The binder covered a surface of the molybdopterin synthase sulfur carrier subunit from Marinomonas that combines a hydrophobic patch of strand residues, an adjoining loop rich in charges, and the C-terminal tail.

Target sequence: MAKIKVVYFASIKEMLGKDSEVIELDASLSVSDLKERLASQYAQPELASSKTKAAIDQEFARDGDIIDPLSVTEVAFFPPVTGG

Starting antibody Fv: VH: DVQLQESGPSLVKPSQTLSLTCSVTGDTVNNNVWSWIRKFPGNRLEYMGYVRSGGDTYYNPSLKSRISITRDTSKNQYYLDLNSVTTEDTATYYCANLRRGYWGQGTLVTVSA VL: DIVLTQSPATLSVTPGNSVSLSCRASQSVYNFLHWYQQKSHESPRLLIKAATQLLSGIPSRFSGSGSGTDFTLSINSVETEDFGMYFCQQSLGGNRTFGGGTKLEIK

In silico complex, binder last:
Amino acid sequence: MAKIKVVYFASIKEMLGKDSEVIELDASLSVSDLKERLASQYAQPELASSKTKAAIDQEFARDGDIIDPLSVTEVAFFPPVTGG
Amino acid sequence: DVQLQESGPSLVKPSQTLSLTCSVTGDTVNNNVWSWIRKFPGNRLEYMGYVRSGGDTYYNPSLKSRISITRDTSKNQYYLDLNSVTTEDTATYYCANLRRGYWGQGTLVTVSA
Amino acid sequence: DIVLTQSPATLSVTPGNSVSLSCRASQSVYNFLHWYQQKSHESPRLLIKAATQLLSGIPSRFSGSGSGTDFTLSINSVETEDFGMYFCQQSLGGNRTFGGGTKLEIK
């Protein structure tokens, strides 16, 4: 089991009532898999939406991107970016 | 340690395809995100795109009809092809892994008749 | 695209004095803002990650601050080796963008 920090910004932070937590992972998983896990844990289906955006170690990540708990230290979730 | 090195022609004629190679040592192009960035005369940097684990790509929307980024994991190389170049594509081209802060030394490509 | 506006474009300083370089984003990038140094004939060098995290091997006279849209790179007691270009770069959007740069030069 490896530990990663999950950080929540803006409306995601408000939705969950916390700005971060540490989770344990026993294997690599996709961003979308982690979203679904957290959406189930918090009974918040919006967290699994494709509109919930993610970053791995402060770099924008797509839903199909893999989180390897042996090399990743932080994952962030946030609402859609306007513009650009 | 990780090293990236760009190679390819220094002069390309307008309307041709600019093709560059990035050779990587000390890490595998099969993992992570491997990017191309260019620096124009006047010091403006432009992110061009990447290839990542699984072969997925991202392209800057301003280039998406002209750009292709590919890799060859057996040679541990990744490539830039930029089609239909004009003199406005004259720049120093860098390959990079931005997450880890590794950059090649850069290669100047001039587009001129 | 997320636009990063760096100011000033050029900053002249006498070695030993302190300076601050500004980067402003057109929308919040949270802390997904990074600072690079590029000296003549060299590749960009990552100095600060995630707005405030000084990379190993970077002198402690460099520091970063800010979040959201307003970011600052500070150099306390500029040394002659610090002259060159400084760029900010955001990693929140799928299309990473760079600021226009600040040239730090001897006064």
């Amino acid at each position: 089991m490896a530990k990663i920090k999950v950080v929540y910004f803006a409306s995601i932070k408000e939705m969950l009532g916390k700005d971060s937590e540490v989770i344990e992972l026993d294997a690599s998983l996709s961003v979308s898999d982690l979203k679904e896990r957290l959406a189930s844990q918090y009974a918040q289906p919006e967290l699994a939406s494709s509109k919930t955006k993610a970053a791995i170690d402060q770099e924008f990540a797509r839903d199909g991107d893999i989180i390897d708990p042996l090399s990743v230290t932080e994952v962030a979730f946030f609402p859609p970016v306007t513009g650009g | 340690d990780v090293q990236l090195q760009e190679s390819g022609p220094s002069l390309v004629k307008p309307s041709q395809t600019l093709s560059l190679t990035c050779s990587v040592t000390g890490d595998t192009v099969n993992n992570n995100v491997w990017s191309w960035i260019r620096k124009f005369p006047g010091n403006r940097l432009e992110y061009m795109g990447y290839v990542r684990s699984g072969g997925d790509t991202y392209y800057n929307p301003s280039l998406k009809s002209r750009i292709s980024i590919t890799r060859d994991t057996s040679k541990n190389q990744y490539y830039l092809d930029l089609n239909s170049v004009t003199t406005e594509d004259t720049a120093t081209y860098y390959c990079a892994n931005l997450r880890r802060g590794y950059w090649g030394q850069g290669t100047l490509v001039t587009v001129s008749a | 695209d997320i636009v990063l506006t760096q100011s000033p474009a050029t900053l002249s300083v006498t070695p030993g004095n302190s300076v601050s370089l500004s980067c402003r984003a057109s929308q919040s990038v949270y802390n997904f803002l990074h600072w690079y140094q590029q000296k003549s004939h060299e590749s960009p060098r990552l100095l600060i990650k995630a707005a405030t995290q000084l990379l190993s091997g970077i002198p402690s006279r460099f520091s970063g601050s800010g979040s959201g849209t307003d970011f600052t790179l500070s150099i306390n007691s500029v040394e002659t080796e610090d002259f060159g270009m400084y760029f900010c770069q955001q990693s929140l959007g799928g299309n990473r963008t760079f600021g226009g740069g600040t040239k730090l030069e001897i006064k």

All structures here were modeled, so every effect on binding is a prediction and not a measurement. Binder residues carry HC (heavy chain) or LC (light chain), numbered sequentially along each chain; unprefixed residues belong to the target.

At the start, LC Tyr30, LC Phe32 and LC Leu92 covered the patch around Phe9 and Phe78, while LC Ser91 lay along the loop from Gln58 to Phe60. LC Arg96 formed a salt bridge with Glu59, and HC Arg52 formed one with Asp65.

## Variant 1

The binder with HC V33I + LC G94E was predicted to bind far better than the starting design. In CDR-L3, LC Gly94 had only grazed Phe60, whereas glutamate packed against that ring and formed a salt bridge with Arg62. HC Ile33 merely brushed Phe60, so the glutamate seemed the likelier contributor. This became the working design.

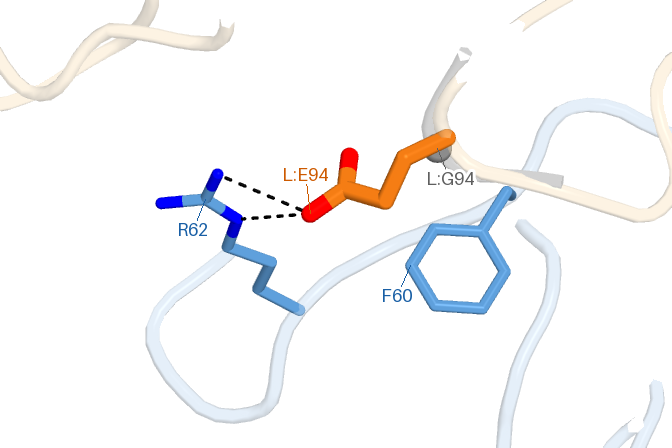
LC G94E beside Phe60 and Arg62, with the old side chain gray, the new one orange and target residues blue. Here and below, any dashes link polar atoms that lie close in one sampled model; the text goes by what most predictions agree on, which may be fewer bonds.

## Variant 2

When HC L98T + LC Y30I + LC S91E was applied, predicted binding weakened sharply. No reliable complex emerged, leaving only the old contacts as clues. The mutations removed a ring from Phe9, Ala10 and Phe78 and introduced an acid near Glu59, either of which could have been costly.

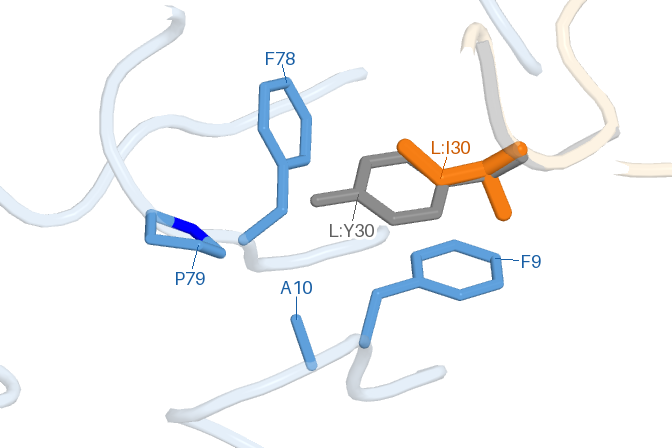
LC Y30I laid onto the earlier design's pose, near Phe9, Ala10, Phe78 and Pro79.

## Variant 3

LC S91V + LC L92I brought a large predicted loss of affinity. LC Ile92 still packed on Phe78 and Val81, but LC Val91 lost the serine's hydrogen bond to the Gln58 backbone. Valine has no hydroxyl, and two adjacent branched side chains may also have strained CDR-L3.

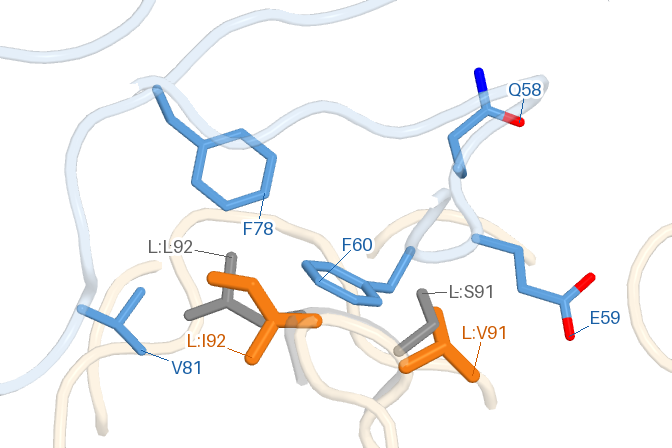
LC S91V + LC L92I with Gln58, Glu59, Phe60, Phe78 and Val81.

## Variant 4

For HC R52K + LC E94G, computed affinity fell far below that of the working design. Restoring glycine removed the salt bridge to Arg62. In CDR-H2, lysine kept the bridge to Asp65 but stopped packing on Arg62, while remaining near its positive charge. Hydrogen bonds from HC Tyr50 and HC Thr57 also vanished, leaving Arg62 largely unattended.

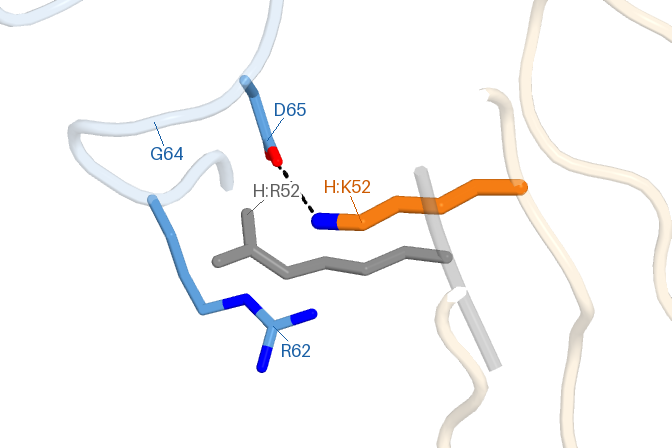
HC R52K near Arg62, Gly64 and Asp65.

## Variant 5

The binder with HC Y50R + LC F32Y + LC R96K was predicted to roughly match the working design and was not kept. LC Tyr32 retained Phe9, Ala55 and Gln58 but lost Ala76 and Phe78, and HC Arg50 traded a hydrogen bond to Arg62 for a nearby like charge. LC Lys96 preserved the bridge to Glu59 and HC Arg99 added another, so gains and losses may have canceled.

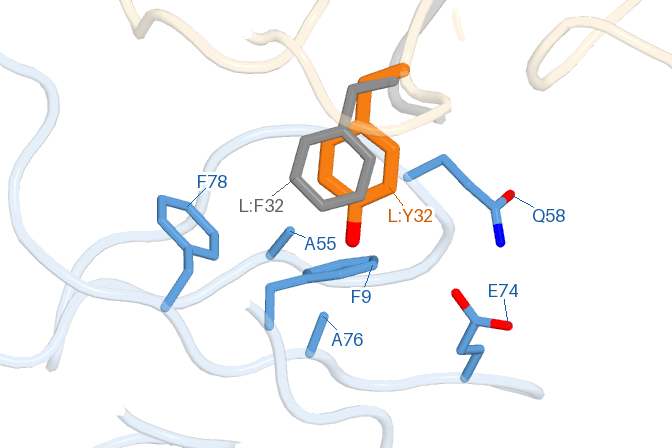
LC F32Y among Phe9, Ala55, Gln58, Glu74, Ala76 and Phe78.

## Variant 6

With LC Q27T + LC F32L + LC E94Y, the modeled interaction became much weaker, and the binder could not be placed with confidence. LC Gln27 had only skimmed the tail. Losing the broad ring of LC Phe32 and the charge of LC Glu94 offered a more plausible explanation.

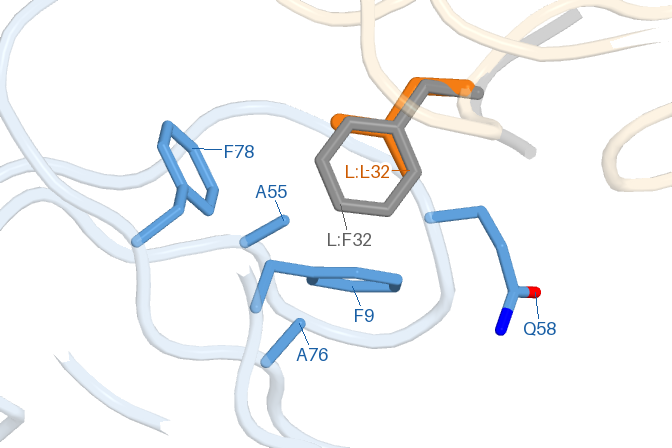
LC F32L with Phe9, Ala55, Gln58, Ala76 and Phe78.

## Variant 7

HC L98F + LC S91Y led to a predicted drop in affinity. HC Phe98, like the leucine, hardly reached Glu59. LC Tyr91 packed on Gln58 but lost both of the serine's hydrogen bonds to the loop, and LC Phe32 let go of Ala55 and Gln58. The added bulk probably disturbed a close fit.

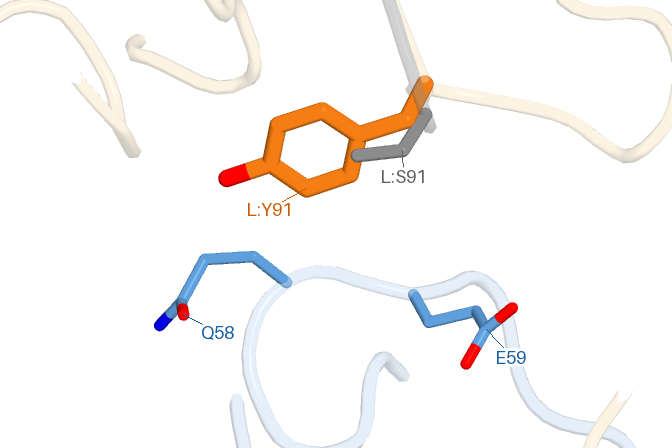
LC S91Y beside Gln58 and Glu59.

## Variant 8

For HC S53Q + LC Y30F + LC Q53T, computed affinity improved on the working design. In CDR-L1, LC Phe30 kept the tyrosine's contacts and added Val81, as might suit a nonpolar ring on a hydrophobic patch. LC Gln27 also packed on Val81. HC Gln53 grazed Ile66, and LC Thr53 made no lasting contact. All three mutations were carried forward, their separate contributions unknown.

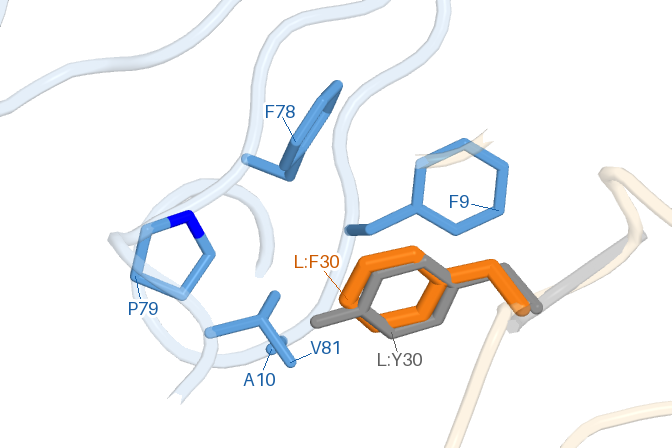
LC Y30F against Phe9, Ala10, Phe78, Pro79 and Val81.

## Variant 9

The binder with LC F30H + LC E94R was predicted to fall far short of the working design, and its placement was uncertain. Histidine offered the hydrophobic patch a smaller, more polar ring, while arginine put a positive charge where glutamate had paired with Arg62. Both were plausible liabilities.

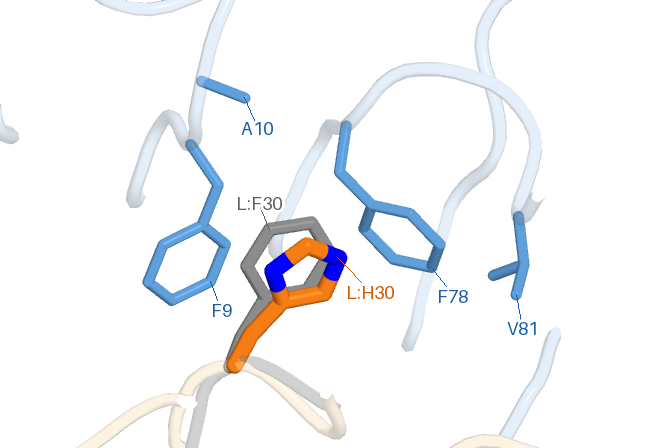
LC F30H near Phe9, Ala10, Phe78 and Val81.

## Variant 10

When HC R52K + LC N95P was applied, expected binding weakened greatly. Lysine again held Asp65 without packing on Arg62, and HC Thr57 lost its hydrogen bond to that residue. Arginine's flat guanidinium group can stack on another arginine, which lysine cannot imitate. LC Pro95 made no steady contact, but could have bent CDR-L3.

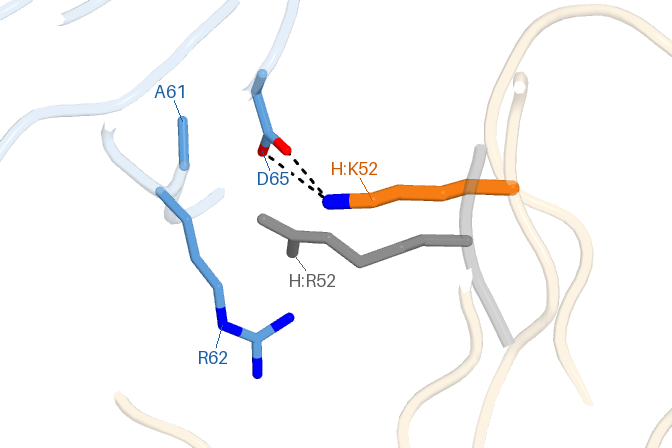
HC R52K near Ala61, Arg62 and Asp65.

## Variant 11

HC R99S + LC F30I + LC G93S came with a predicted loss of affinity. In CDR-H3, HC Ser99 still touched Glu59 but no longer reached Asp57. LC Ile30 kept Phe9 and Phe78 but gave up Ala10 and Val81, suggesting that a ring covered the patch better. LC Ser93, like glycine, only brushed Phe60.

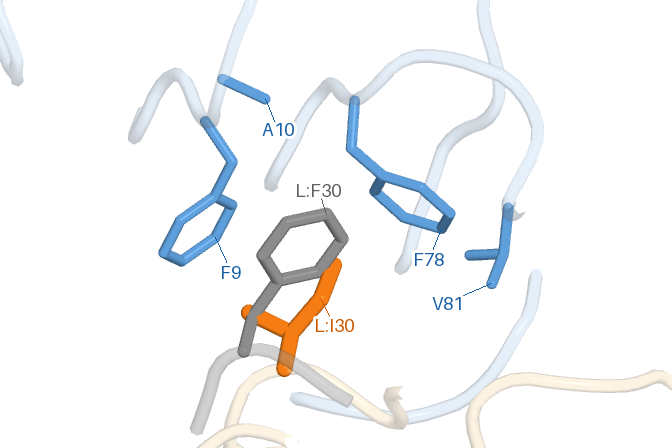
LC F30I with Phe9, Ala10, Phe78 and Val81.

## Variant 12

For HC Q53V + HC R99V, computed affinity declined steeply. HC Val53 lost only a faint touch on Ile66. HC Val99 lost the packing on Asp57, and the bridge from LC Lys49 to Glu59 disappeared. A short, uncharged side chain seemed a poor partner for this acidic stretch.

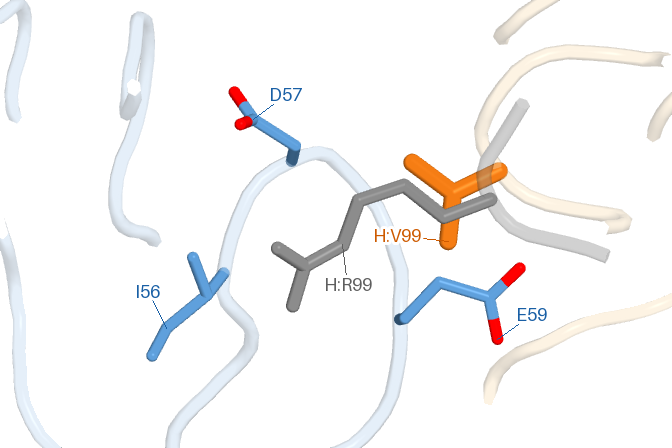
HC R99V near Ile56, Asp57 and Glu59.

## Variant 13

The binder with HC R52K + LC L55E + LC E94G was predicted to bind much less well than the working design. As in variant 4, Arg62 lost both the arginine packing and the glutamate bridge. LC Glu55 found no partner, and links from LC Lys49 to Glu59 and from LC Ser91 to Phe60 were lost.

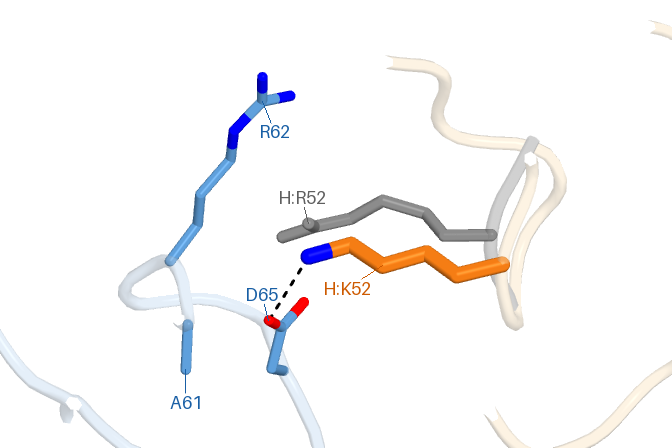
HC R52K with Ala61, Arg62 and Asp65.

## Variant 14

With HC N30T + HC Y58S + LC G93L, the modeled interaction strengthened. The new side chains did little directly: LC Leu93 lightly touched Phe60, Val81 and Gly83, HC Ser58 grazed Arg62, and HC Thr30 made no steady contact. Elsewhere, HC Arg99 gained packing on Ile56, and HC Arg100 bonded to Asp57 and the Ser71 backbone. These contacts may have outweighed two hydrogen bonds lost at Arg62, though how the mutations produced them was unclear. This became the working design.

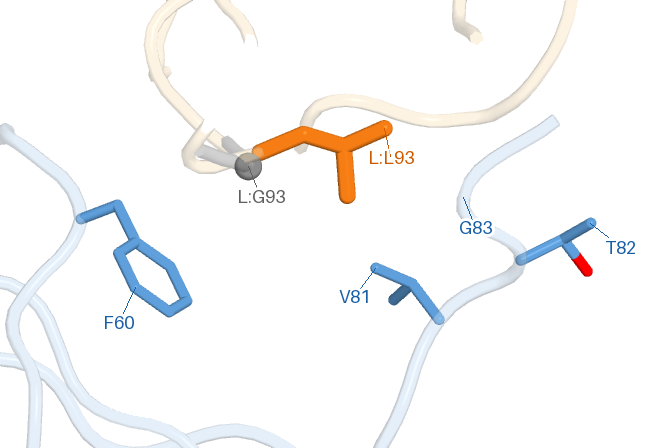
LC G93L near Phe60, Val81, Thr82 and Gly83.

## Variant 15

HC L98Y + LC L93Y + LC E94L carried a large predicted loss, with no dependable model of the complex. Leucine could not replace the glutamate's charge opposite Arg62, and the two tyrosines may have crowded the interface.

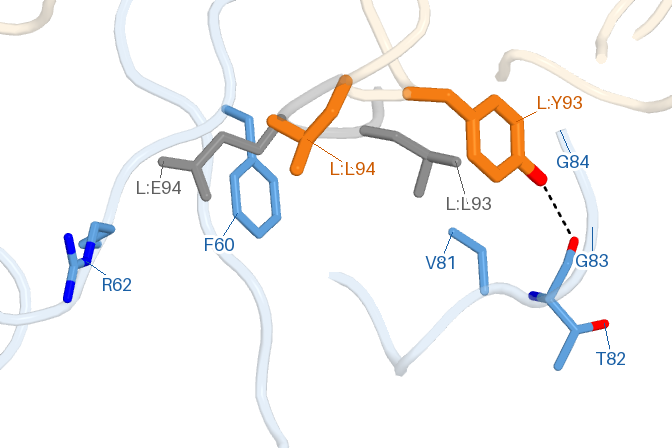
LC L93Y + LC E94L near Phe60, Arg62 and the tail from Val81 to Gly84.

## Variant 16

For HC R52N + LC F32L + LC E94D, computed affinity decreased. HC Asn52 offered Asp65 a hydrogen bond in place of a salt bridge, and LC Leu32 lost Phe9, Ala55 and Ala76. LC Asp94 kept the negative charge but not the bridge to Arg62, probably because it is one carbon shorter than glutamate.

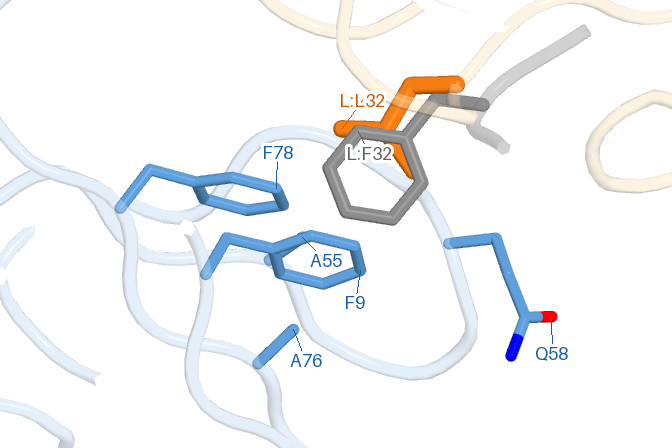
LC F32L among Phe9, Ala55, Gln58, Ala76 and Phe78.

## Variant 17

The binder with HC T57D + HC R99N + HC R100T was predicted to trail the working design by a wide margin. HC Asn99 retained only Glu59, and HC Thr100 lost both Asp57 and Ser71, so CDR-H3 gave up much of its hold. HC Asp57 formed no compensating salt bridge with Arg62.

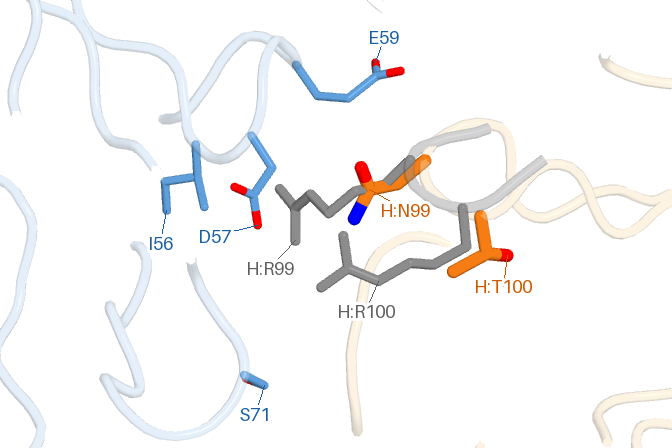
HC R99N + HC R100T near Ile56, Asp57, Glu59 and Ser71.

## Variant 18

When HC R99K + LC Q27H + LC S91H was applied, expected binding weakened severely. Despite its charge, HC Lys99 only skimmed Asp57 and Glu59, and HC Arg100 lost its bonds too. LC His27 still packed on Thr82 but lost the hydrogen bond to its backbone. LC His91 bonded to Gln58 but lost Glu59 and Phe60, suggesting that hydrogen bonding alone could not substitute for serine's fit.

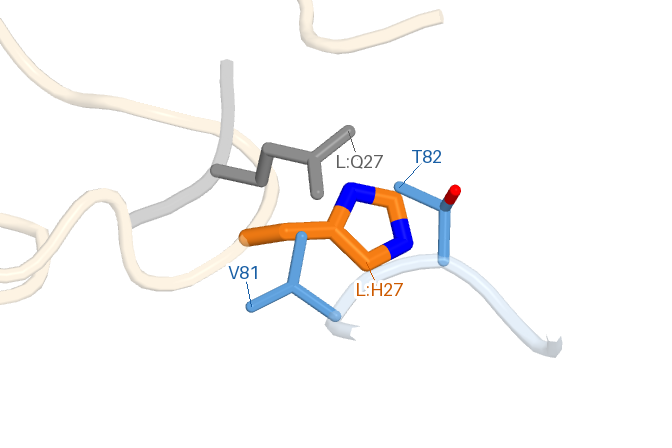
LC Q27H beside Val81 and Thr82.

## What the predictions favor

The best design was variant 14, predicted to bind far better than the start, with a confidently modeled interface. It carried HC N30T + V33I + S53Q + Y58S and LC Y30F + Q53T + G93L + G94E.

Final sequence: VH: DVQLQESGPSLVKPSQTLSLTCSVTGDTVTNNIWSWIRKFPGNRLEYMGYVRQGGDTSYNPSLKSRISITRDTSKNQYYLDLNSVTTEDTATYYCANLRRGYWGQGTLVTVSA VL: DIVLTQSPATLSVTPGNSVSLSCRASQSVFNFLHWYQQKSHESPRLLIKAATTLLSGIPSRFSGSGSGTDFTLSINSVETEDFGMYFCQQSLLENRTFGGGTKLEIK

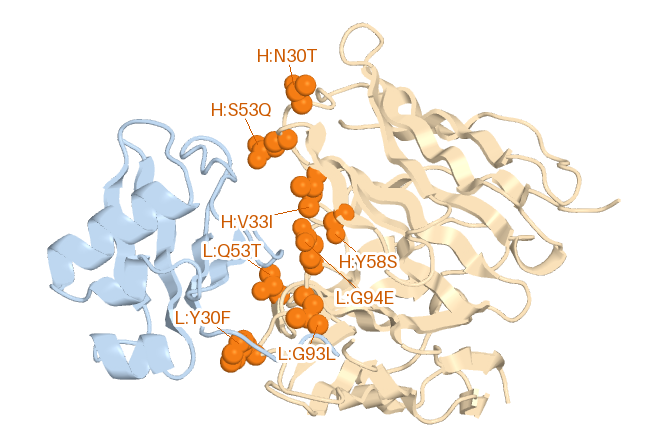
The final complex, with the target pale blue, the binder pale orange and side chains that differ from the start as orange spheres.

Because mutations always came in groups, preferences at single positions remain inferences. Over the Phe9 and Phe78 patch, the predictions favor aromatic rings at LC positions 30 and 32, with LC Leu92 alongside. Against the loop from Gln58 to Phe60, they favor the small, hydrogen-bonding LC Ser91.

The charged residues call for both the matching charge and a suitable shape: LC Glu94 for Arg62, HC Arg52 for Arg62 and Asp65, and HC Arg99 and HC Arg100 around Asp57 and Glu59. LC position 96 should stay positive opposite Glu59, though lysine appeared tolerable there.

The changes to avoid are aliphatic or smaller polar side chains in place of the two rings, anything larger at LC position 91, loss or shortening of LC Glu94, and replacement of these HC arginines, even by lysine at HC positions 52 and 99.